# Mutating a minibinder against an Isoptericola transglutaminase superfamily protein

The target was a transglutaminase superfamily protein, or possibly one domain of it, from an unclassified Isoptericola. Its binding site spanned helices, strands and loops, and the binder was a 92-residue miniprotein.

Target sequence: MSPRRQVGGLLRAARSGLVYLVAETGLRTVGLRRTAAVLGLRLGGAPGTTPRAAFDTARLTAGELRRLRIDRRVLRLRWVNGTCLRTALVLGHSLRSRDPQIVLGVRRDDGGHIRAHAWLRIDGTDLDPEGAAWLYREFEQAQTTGGSA

Starting binder: NDDEDDDVLDFPLDPFEKDSKEPLADDEESRKLSNEIFKLMRKLRETKDPKERKKLFKKIKKLLKELKKYVHSKEGKNDVDMMMQMIDYLDQ

Here is the predicted structure of the unmutated complex.
Amino acid sequence: MSPRRQVGGLLRAARSGLVYLVAETGLRTVGLRRTAAVLGLRLGGAPGTTPRAAFDTARLTAGELRRLRIDRRVLRLRWVNGTCLRTALVLGHSLRSRDPQIVLGVRRDDGGHIRAHAWLRIDGTDLDPEGAAWLYREFEQAQTTGGSA
Amino acid sequence: NDDEDDDVLDFPLDPFEKDSKEPLADDEESRKLSNEIFKLMRKLRETKDPKERKKLFKKIKKLLKELKKYVHSKEGKNDVDMMMQMIDYLDQ
Repeated sequence: MSPRRQVGGLLRAARSGLVYLVAETGLRTVGLRRTAAVLGLRLGGAPGTTPRAAFDTARLTAGELRRLRIDRRVLRLRWVNGTCLRTALVLGHSLRSRDPQIVLGVRRDDGGHIRAHAWLRIDGTDLDPEGAAWLYREFEQAQTTGGSA
Repeated sequence: NDDEDDDVLDFPLDPFEKDSKEPLADDEESRKLSNEIFKLMRKLRETKDPKERKKLFKKIKKLLKELKKYVHSKEGKNDVDMMMQMIDYLDQ
């Protein structure tokens, strides 16, 4: 294992960790709206829009794919709070040039309890590492900009 | 593609894939709270009057805080916090 590859891997992982810390700190201090904005993301989701088409990952460059893999590995560390919302924020930041949206949804589980999930939307298609977005009903995030105002 | 994996440090990884979510809680009170929250969230989507929406936001937040008291798992607490984040955003 070359020292140069170790340093490169460390730097890439450190960047993912730094983005995670920004997301974690932001969610705890200033909330989702400002945290998403700082990371270059929009909040999305529209009533009546079905997020059923999966984003075609073949559209991603090799560099983007590598970035996302590193992000996911860091988010899976046991001392990292890699919830779906934090995952969406970190991966969305890595893909920020593609104008991703954070989408939140709710569903009822088999026990009758409400559950929540977060994923990304790019160009009207959904990027969800868990593949579970289709189970959720989108929670309206963008209010009509005062259509009567 | 394979060569790019060589650049990632070998961090200790826990078994991941928390695909099967445990029930949020296992009591009737938490189920009743969840039912009421879901009903109010559906009503919120159908409500356009800002005054009525404000009432719904307040009630949903109150119920989410109450639900969190019955939730024991970290995953369930994160779900509640995520819903709180969403409601706070919409309540602007």

All structures and binding changes were predicted computationally, and none was confirmed by measurement. Each trial introduced mutations into the current lead, initially the starting binder.

## A25E/F38Y/M82L

These mutations were predicted to favor binding, and the variant became the current lead. As the binder shifted, L82 in helix 4 kept methionine's contacts with target L85, A116 and H117, exchanging C84 and L104 for A118. Binder Y38, in helix 2, retained target R108 and I114 but left R107, while loop position 25 still only grazed target H113. Leucine plausibly suited its largely nonpolar surroundings, although no mutation could be credited individually.

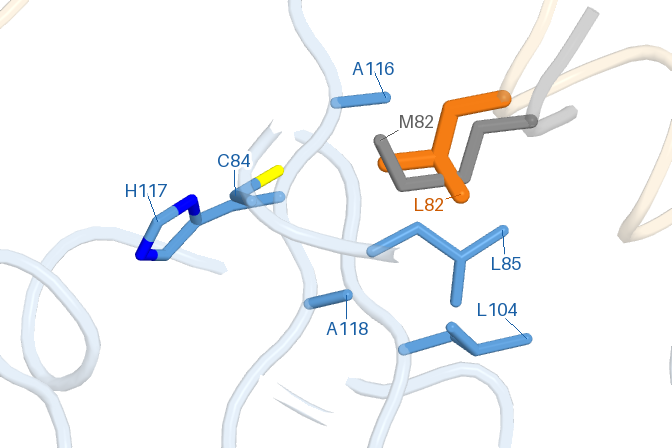
M82L beside target L85 and A116–A118, with the old side chain gray, the new one orange and target residues blue. The close-ups each come from a single predicted structure, whose polar contacts are dashed; some don't hold up in repeat predictions, and the text doesn't count them.

## F11L/S34R

In this variant, predicted binding was far weaker than in the current lead. Binder loop position 11 moved from target R72 and P129 to R69. In helix 2, R34 kept serine's hydrogen bond to the target I114 backbone but no longer packed against that residue. A bulky cation may have fitted poorly along this arginine-rich strand, though the smaller residue at 11 could also have been responsible.

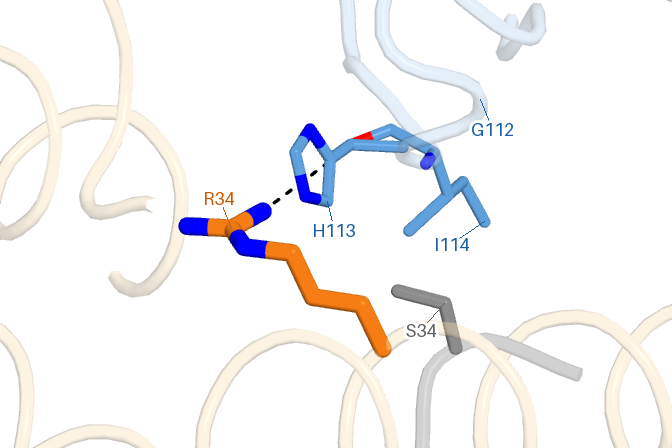
S34R beside target G112, H113 and I114.

## L9V/E22D

The modelled complex was about as tight as that of the current lead, which was retained. Binder V9 lost leucine's contact with target L65, while D22 formed a backbone hydrogen bond to target R115, previously only brushed. These loop changes were either minor or offset each other.

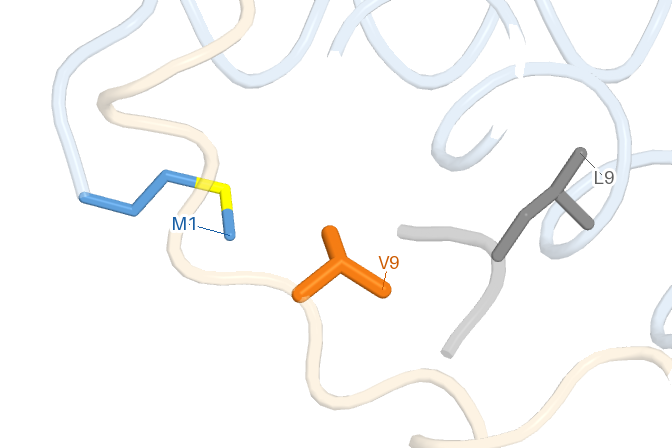
L9V near target M1, with the old binder overlaid on the new pose.

## P23Q/M41D/M86V

Versus the current lead, this variant was predicted to be a much weaker binder. Binder M41 had rested on target I114 and F139, whereas D41 scarcely reached F139. Binder V86 kept target L104 but lost G105, V106 and F139, and loop position 23 lost a faint contact with target D109. Placing a charge against a hydrophobic surface while shortening another side chain there probably cost packing.

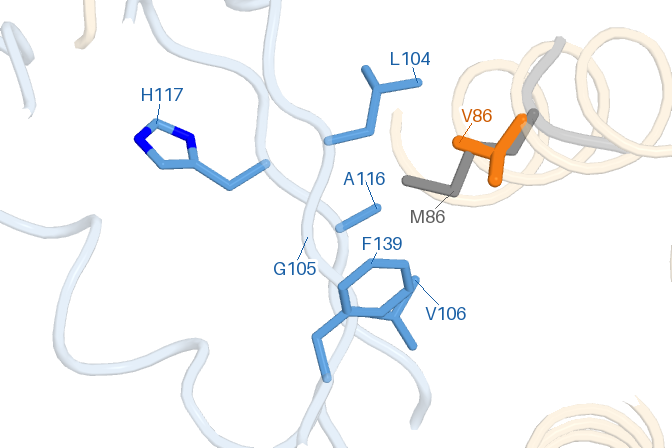
M86V among target L104–V106, A116, H117 and F139.

## M41F/D79N

This pair made computed binding stronger and gave the new current lead. Binder F41 added target V106 to its I114 and F139 contacts, consistent with an aromatic ring covering more of the hydrophobic patch. In helix 4, N79 traded a salt bridge with target R115 for hydrogen bonds to the backbone of I114 and A116. An amide can both donate and accept such bonds, so either mutation could have helped.

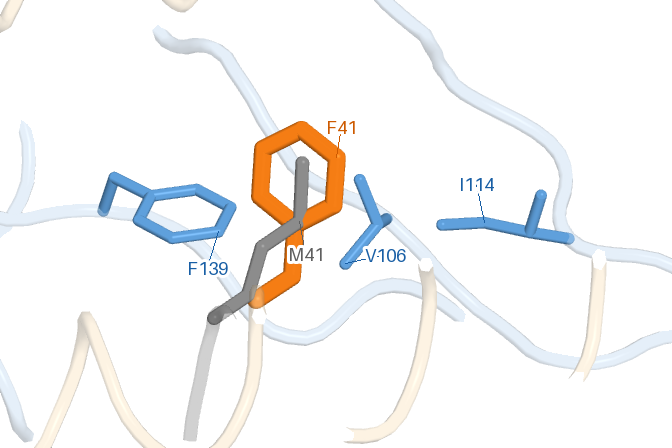
M41F against target V106, I114 and F139.

## D14S/E25N/N35D

The prediction was that these mutations left binding essentially unchanged, and they were not kept. Binder D35 replaced a hydrogen bond to target R108 with a salt bridge, although the bridge between binder E75 and target R115 disappeared. Binder position 25 kept its backbone hydrogen bond to target H113, and position 14 still had no stable partner.

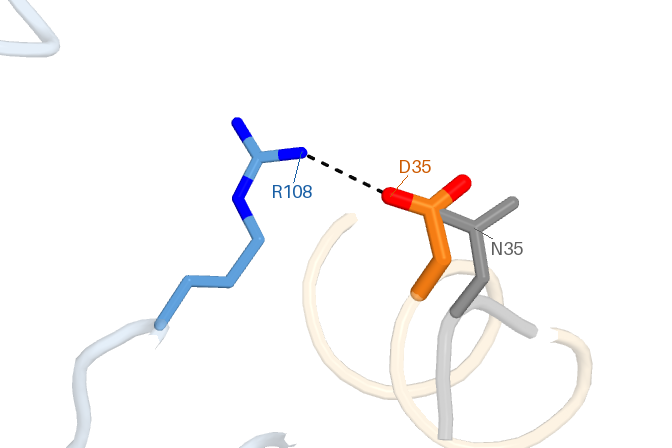
N35D beside target R108.

## F11Y/R45Y

These mutations had a neutral influence on predicted binding and were set aside. Binder Y45, in helix 2, removed a positive charge near target R137 and hydrogen-bonded to its backbone, while preserving contacts with E138 and F139. Binder Y11 loosened the packing on target R73. Any relief of charge repulsion evidently brought no net benefit.

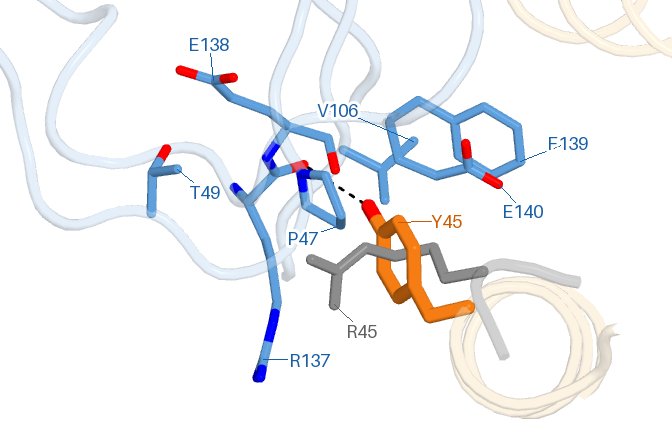
R45Y near target R137–E140.

## F11Y/M86Q

In this variant, modelled binding was much weaker than in the current lead. Binder Y11 again only skimmed target R73, while Q86 kept target L104 and F139 but lost G105 and V106. Since F11Y had just been tolerated, M86Q was the likelier cause, presumably because it put a polar amide in a hydrophobic environment.

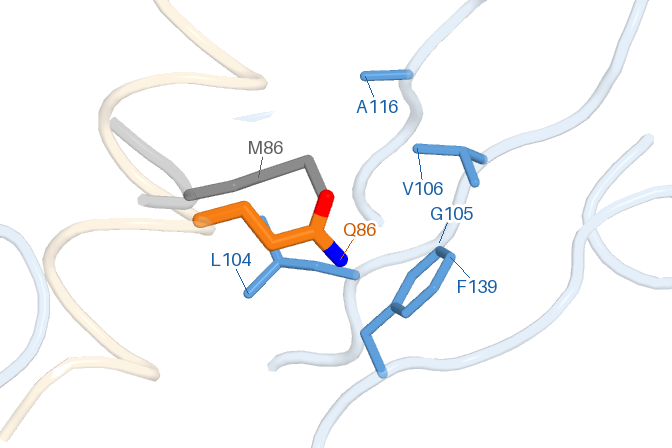
M86Q among target L104–V106, A116 and F139.

## R45Y/R53K

This complex was predicted to be about as tight as that of the current lead, which stayed in place. In a shifted pose, binder Y45 left target R137–F139 and lay loosely beside P47 and G48. In helix 3, K53 lost a marginal contact with target A142. Neither original arginine appeared essential.

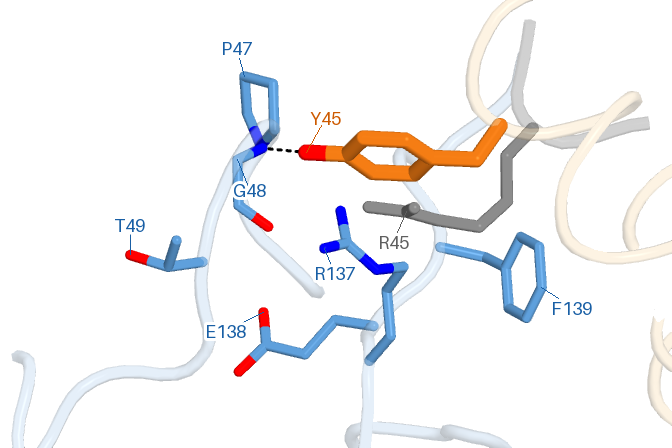
R45Y with target P47–T49 and R137–F139.

## I37L/Q92S

The variant was predicted to be the stronger binder and replaced the current lead. Binder position 37, in helix 2, packed against target I114 both before and after. At the C terminus, S92 hydrogen-bonded to target R33, which glutamine had simply leaned on, and binder Y89 gained a hydrogen bond to the target A142 backbone. These bonds or a better leucine fit might have explained the gain.

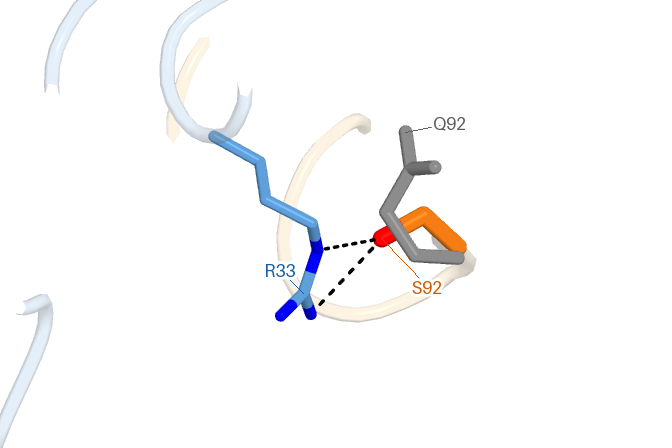
Q92S beside target R33.

## N35A/M86I

This pair made little difference to computed binding and was not adopted. Binder A35 gave up the hydrogen bond to target R108. Binder I86 kept target L104 and F139 but lost G105 and V106, just as glutamine had. The contrasting outcomes suggested that a sufficiently large nonpolar side chain mattered more than those lost contacts.

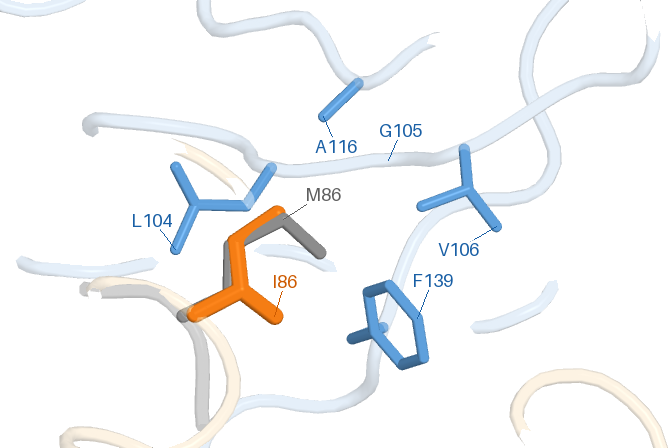
M86I among target L104–V106, A116 and F139.

## N1L/K18L/F41Q

These mutations were predicted to weaken binding greatly. Binder Q41 still reached target V106 and F139 but lost I114, and binder S34 lost its hydrogen bond to the I114 backbone. In helix 1, L18 added target G131 to its E130 contact, while position 1 remained unengaged. As with M41D, a polar residue on the hydrophobic patch was the likely liability, though it was not isolated.

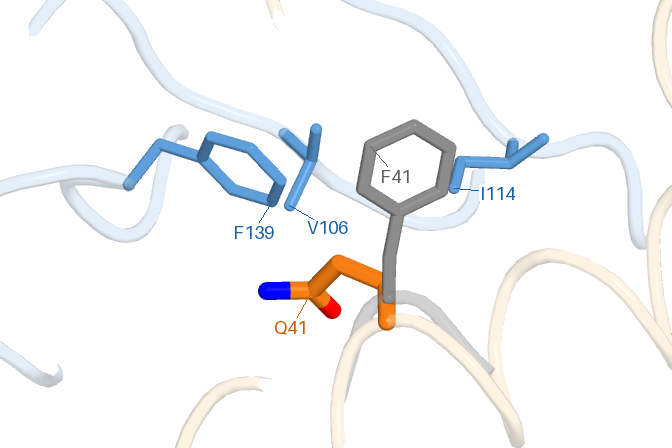
F41Q against target V106, I114 and F139.

## L44H/K74Y

This pair disfavored binding in the model. Binder Y74, in helix 4, turned a glancing contact with target N81 into a hydrogen bond, but H44 lost leucine's light contact with target F139. The pose shifted, and the bond from binder S34 to target I114 was lost. The new hydrogen bond apparently did not compensate for the rearrangement.

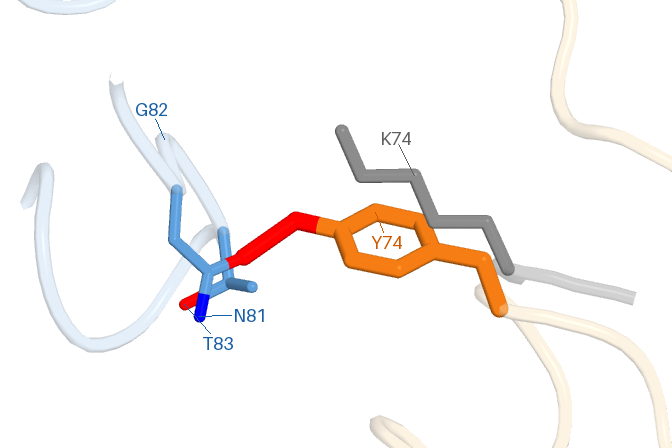
K74Y near target N81, G82 and T83.

## E17L/L90V

In this variant, predicted binding was weaker than in the current lead. Binder L17, in helix 1, settled on target R76, whereas glutamate had grazed R72, P129 and E130. Binder V90 still packed against target F139. The pose change cost binder E22, L24 and S34 their contacts with target R115, H113 and I114, respectively, perhaps outweighing new contacts made by binder D7 and F16.

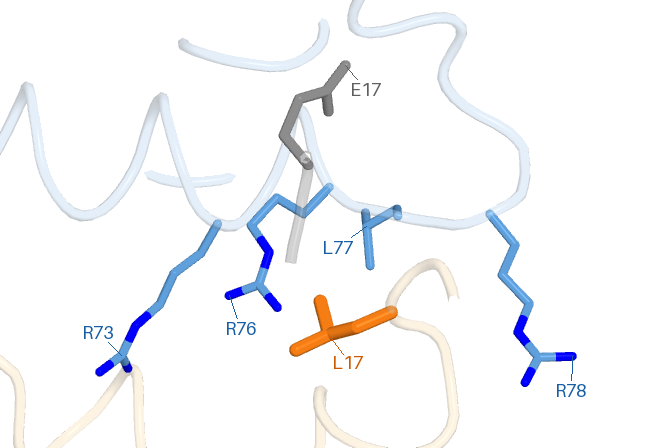
E17L near target R73 and R76–R78, with the old binder overlaid on the new pose.

## L37Q/Y89F

The modelled complex was far less tight than that of the current lead. Binder Q37 still lay against target I114, but now presented a polar group to it. Binder F89, lacking the hydroxyl, lost the hydrogen bond to the target A142 backbone and exchanged L104 for Q141, while staying on R33 and L43. Binder F41 also lost target V106. Either mutation could have driven the decline.

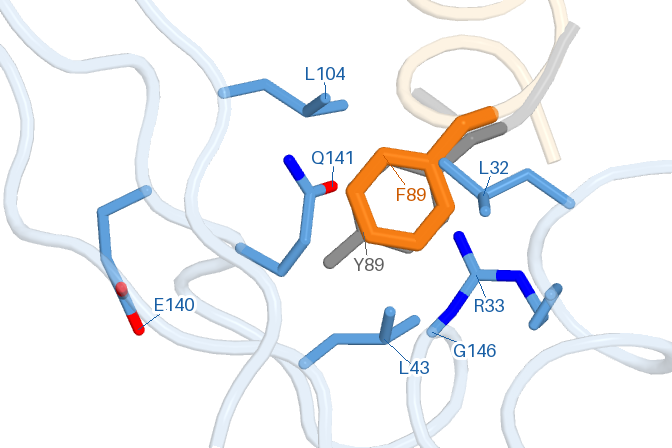
Y89F among target L32, R33, L43, L104, E140 and Q141.

## E4T/E22K/N35A

The variant was predicted to bind about as well as the current lead and was not retained. Binder K22 kept its hydrogen bond to target R115 despite the charge reversal, as expected of a backbone interaction. Binder A35 again lost the bond to target R108, and the previously unengaged position 4 only brushed target R66.

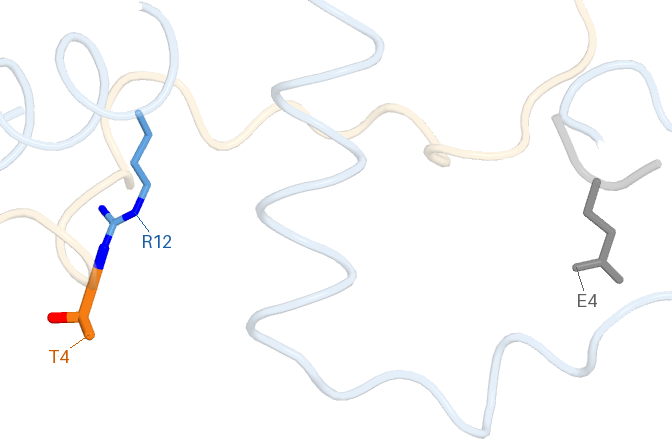
E4T near target R12, with the old binder overlaid on the new pose.

## N1M/E22N

These mutations left predicted binding effectively unchanged, so the current lead stood. Binder position 1 remained free, and N22 preserved the backbone bond to target R115. The pose shifted and binder Y89 lost its bond to target A142, suggesting that this bond alone did not explain the preceding L37Q/Y89F result.

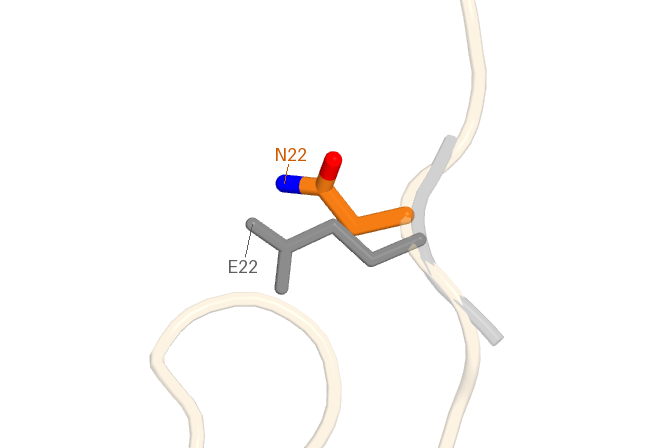
E22N, with no target residue close enough to be drawn.

## The resulting design

The best design was the I37L/Q92S variant, carrying A25E/I37L/F38Y/M41F/D79N/M82L/Q92S in all. It was predicted to bind far better than the starting binder, through a confidently modelled interface.

Final binder: NDDEDDDVLDFPLDPFEKDSKEPLEDDEESRKLSNELYKLFRKLRETKDPKERKKLFKKIKKLLKELKKYVHSKEGKNNVDLMMQMIDYLDS

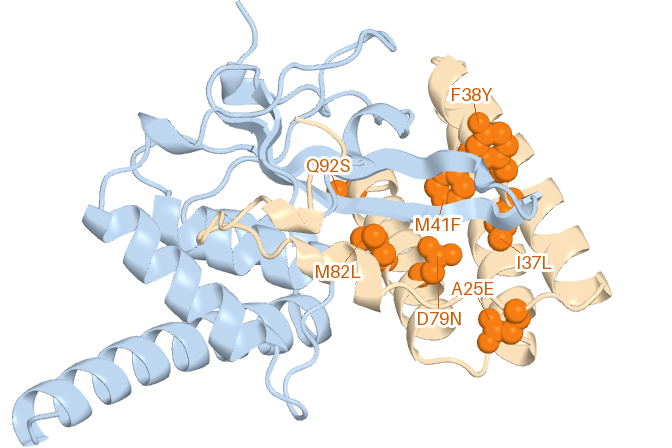
The final complex, with the target pale blue, the binder pale orange and side chains differing from the start as orange spheres.

## What the predictions favored

The predictions favored hydrophobic coverage of target L104, V106, I114 and F139 by binder helices 2 and 4. The preferred binder residues were phenylalanine at 41, methionine or isoleucine at 86 and leucine at 37, with L82 against target L85 and A116. Around this core, the best design paired binder S34 and N79 with the target strand backbone, set Y38 against target R108, and placed Y89 and S92 at target R33.

The predictions argued against polar or charged side chains at binder positions 37, 41 and 86, and more tentatively against valine at 86 or arginine at 34. Binder positions 22, 35 and 45 tolerated varied chemistry, and an added salt bridge or hydrogen bond did not guarantee improvement. Because mutations were always combined, these preferences remained inferences.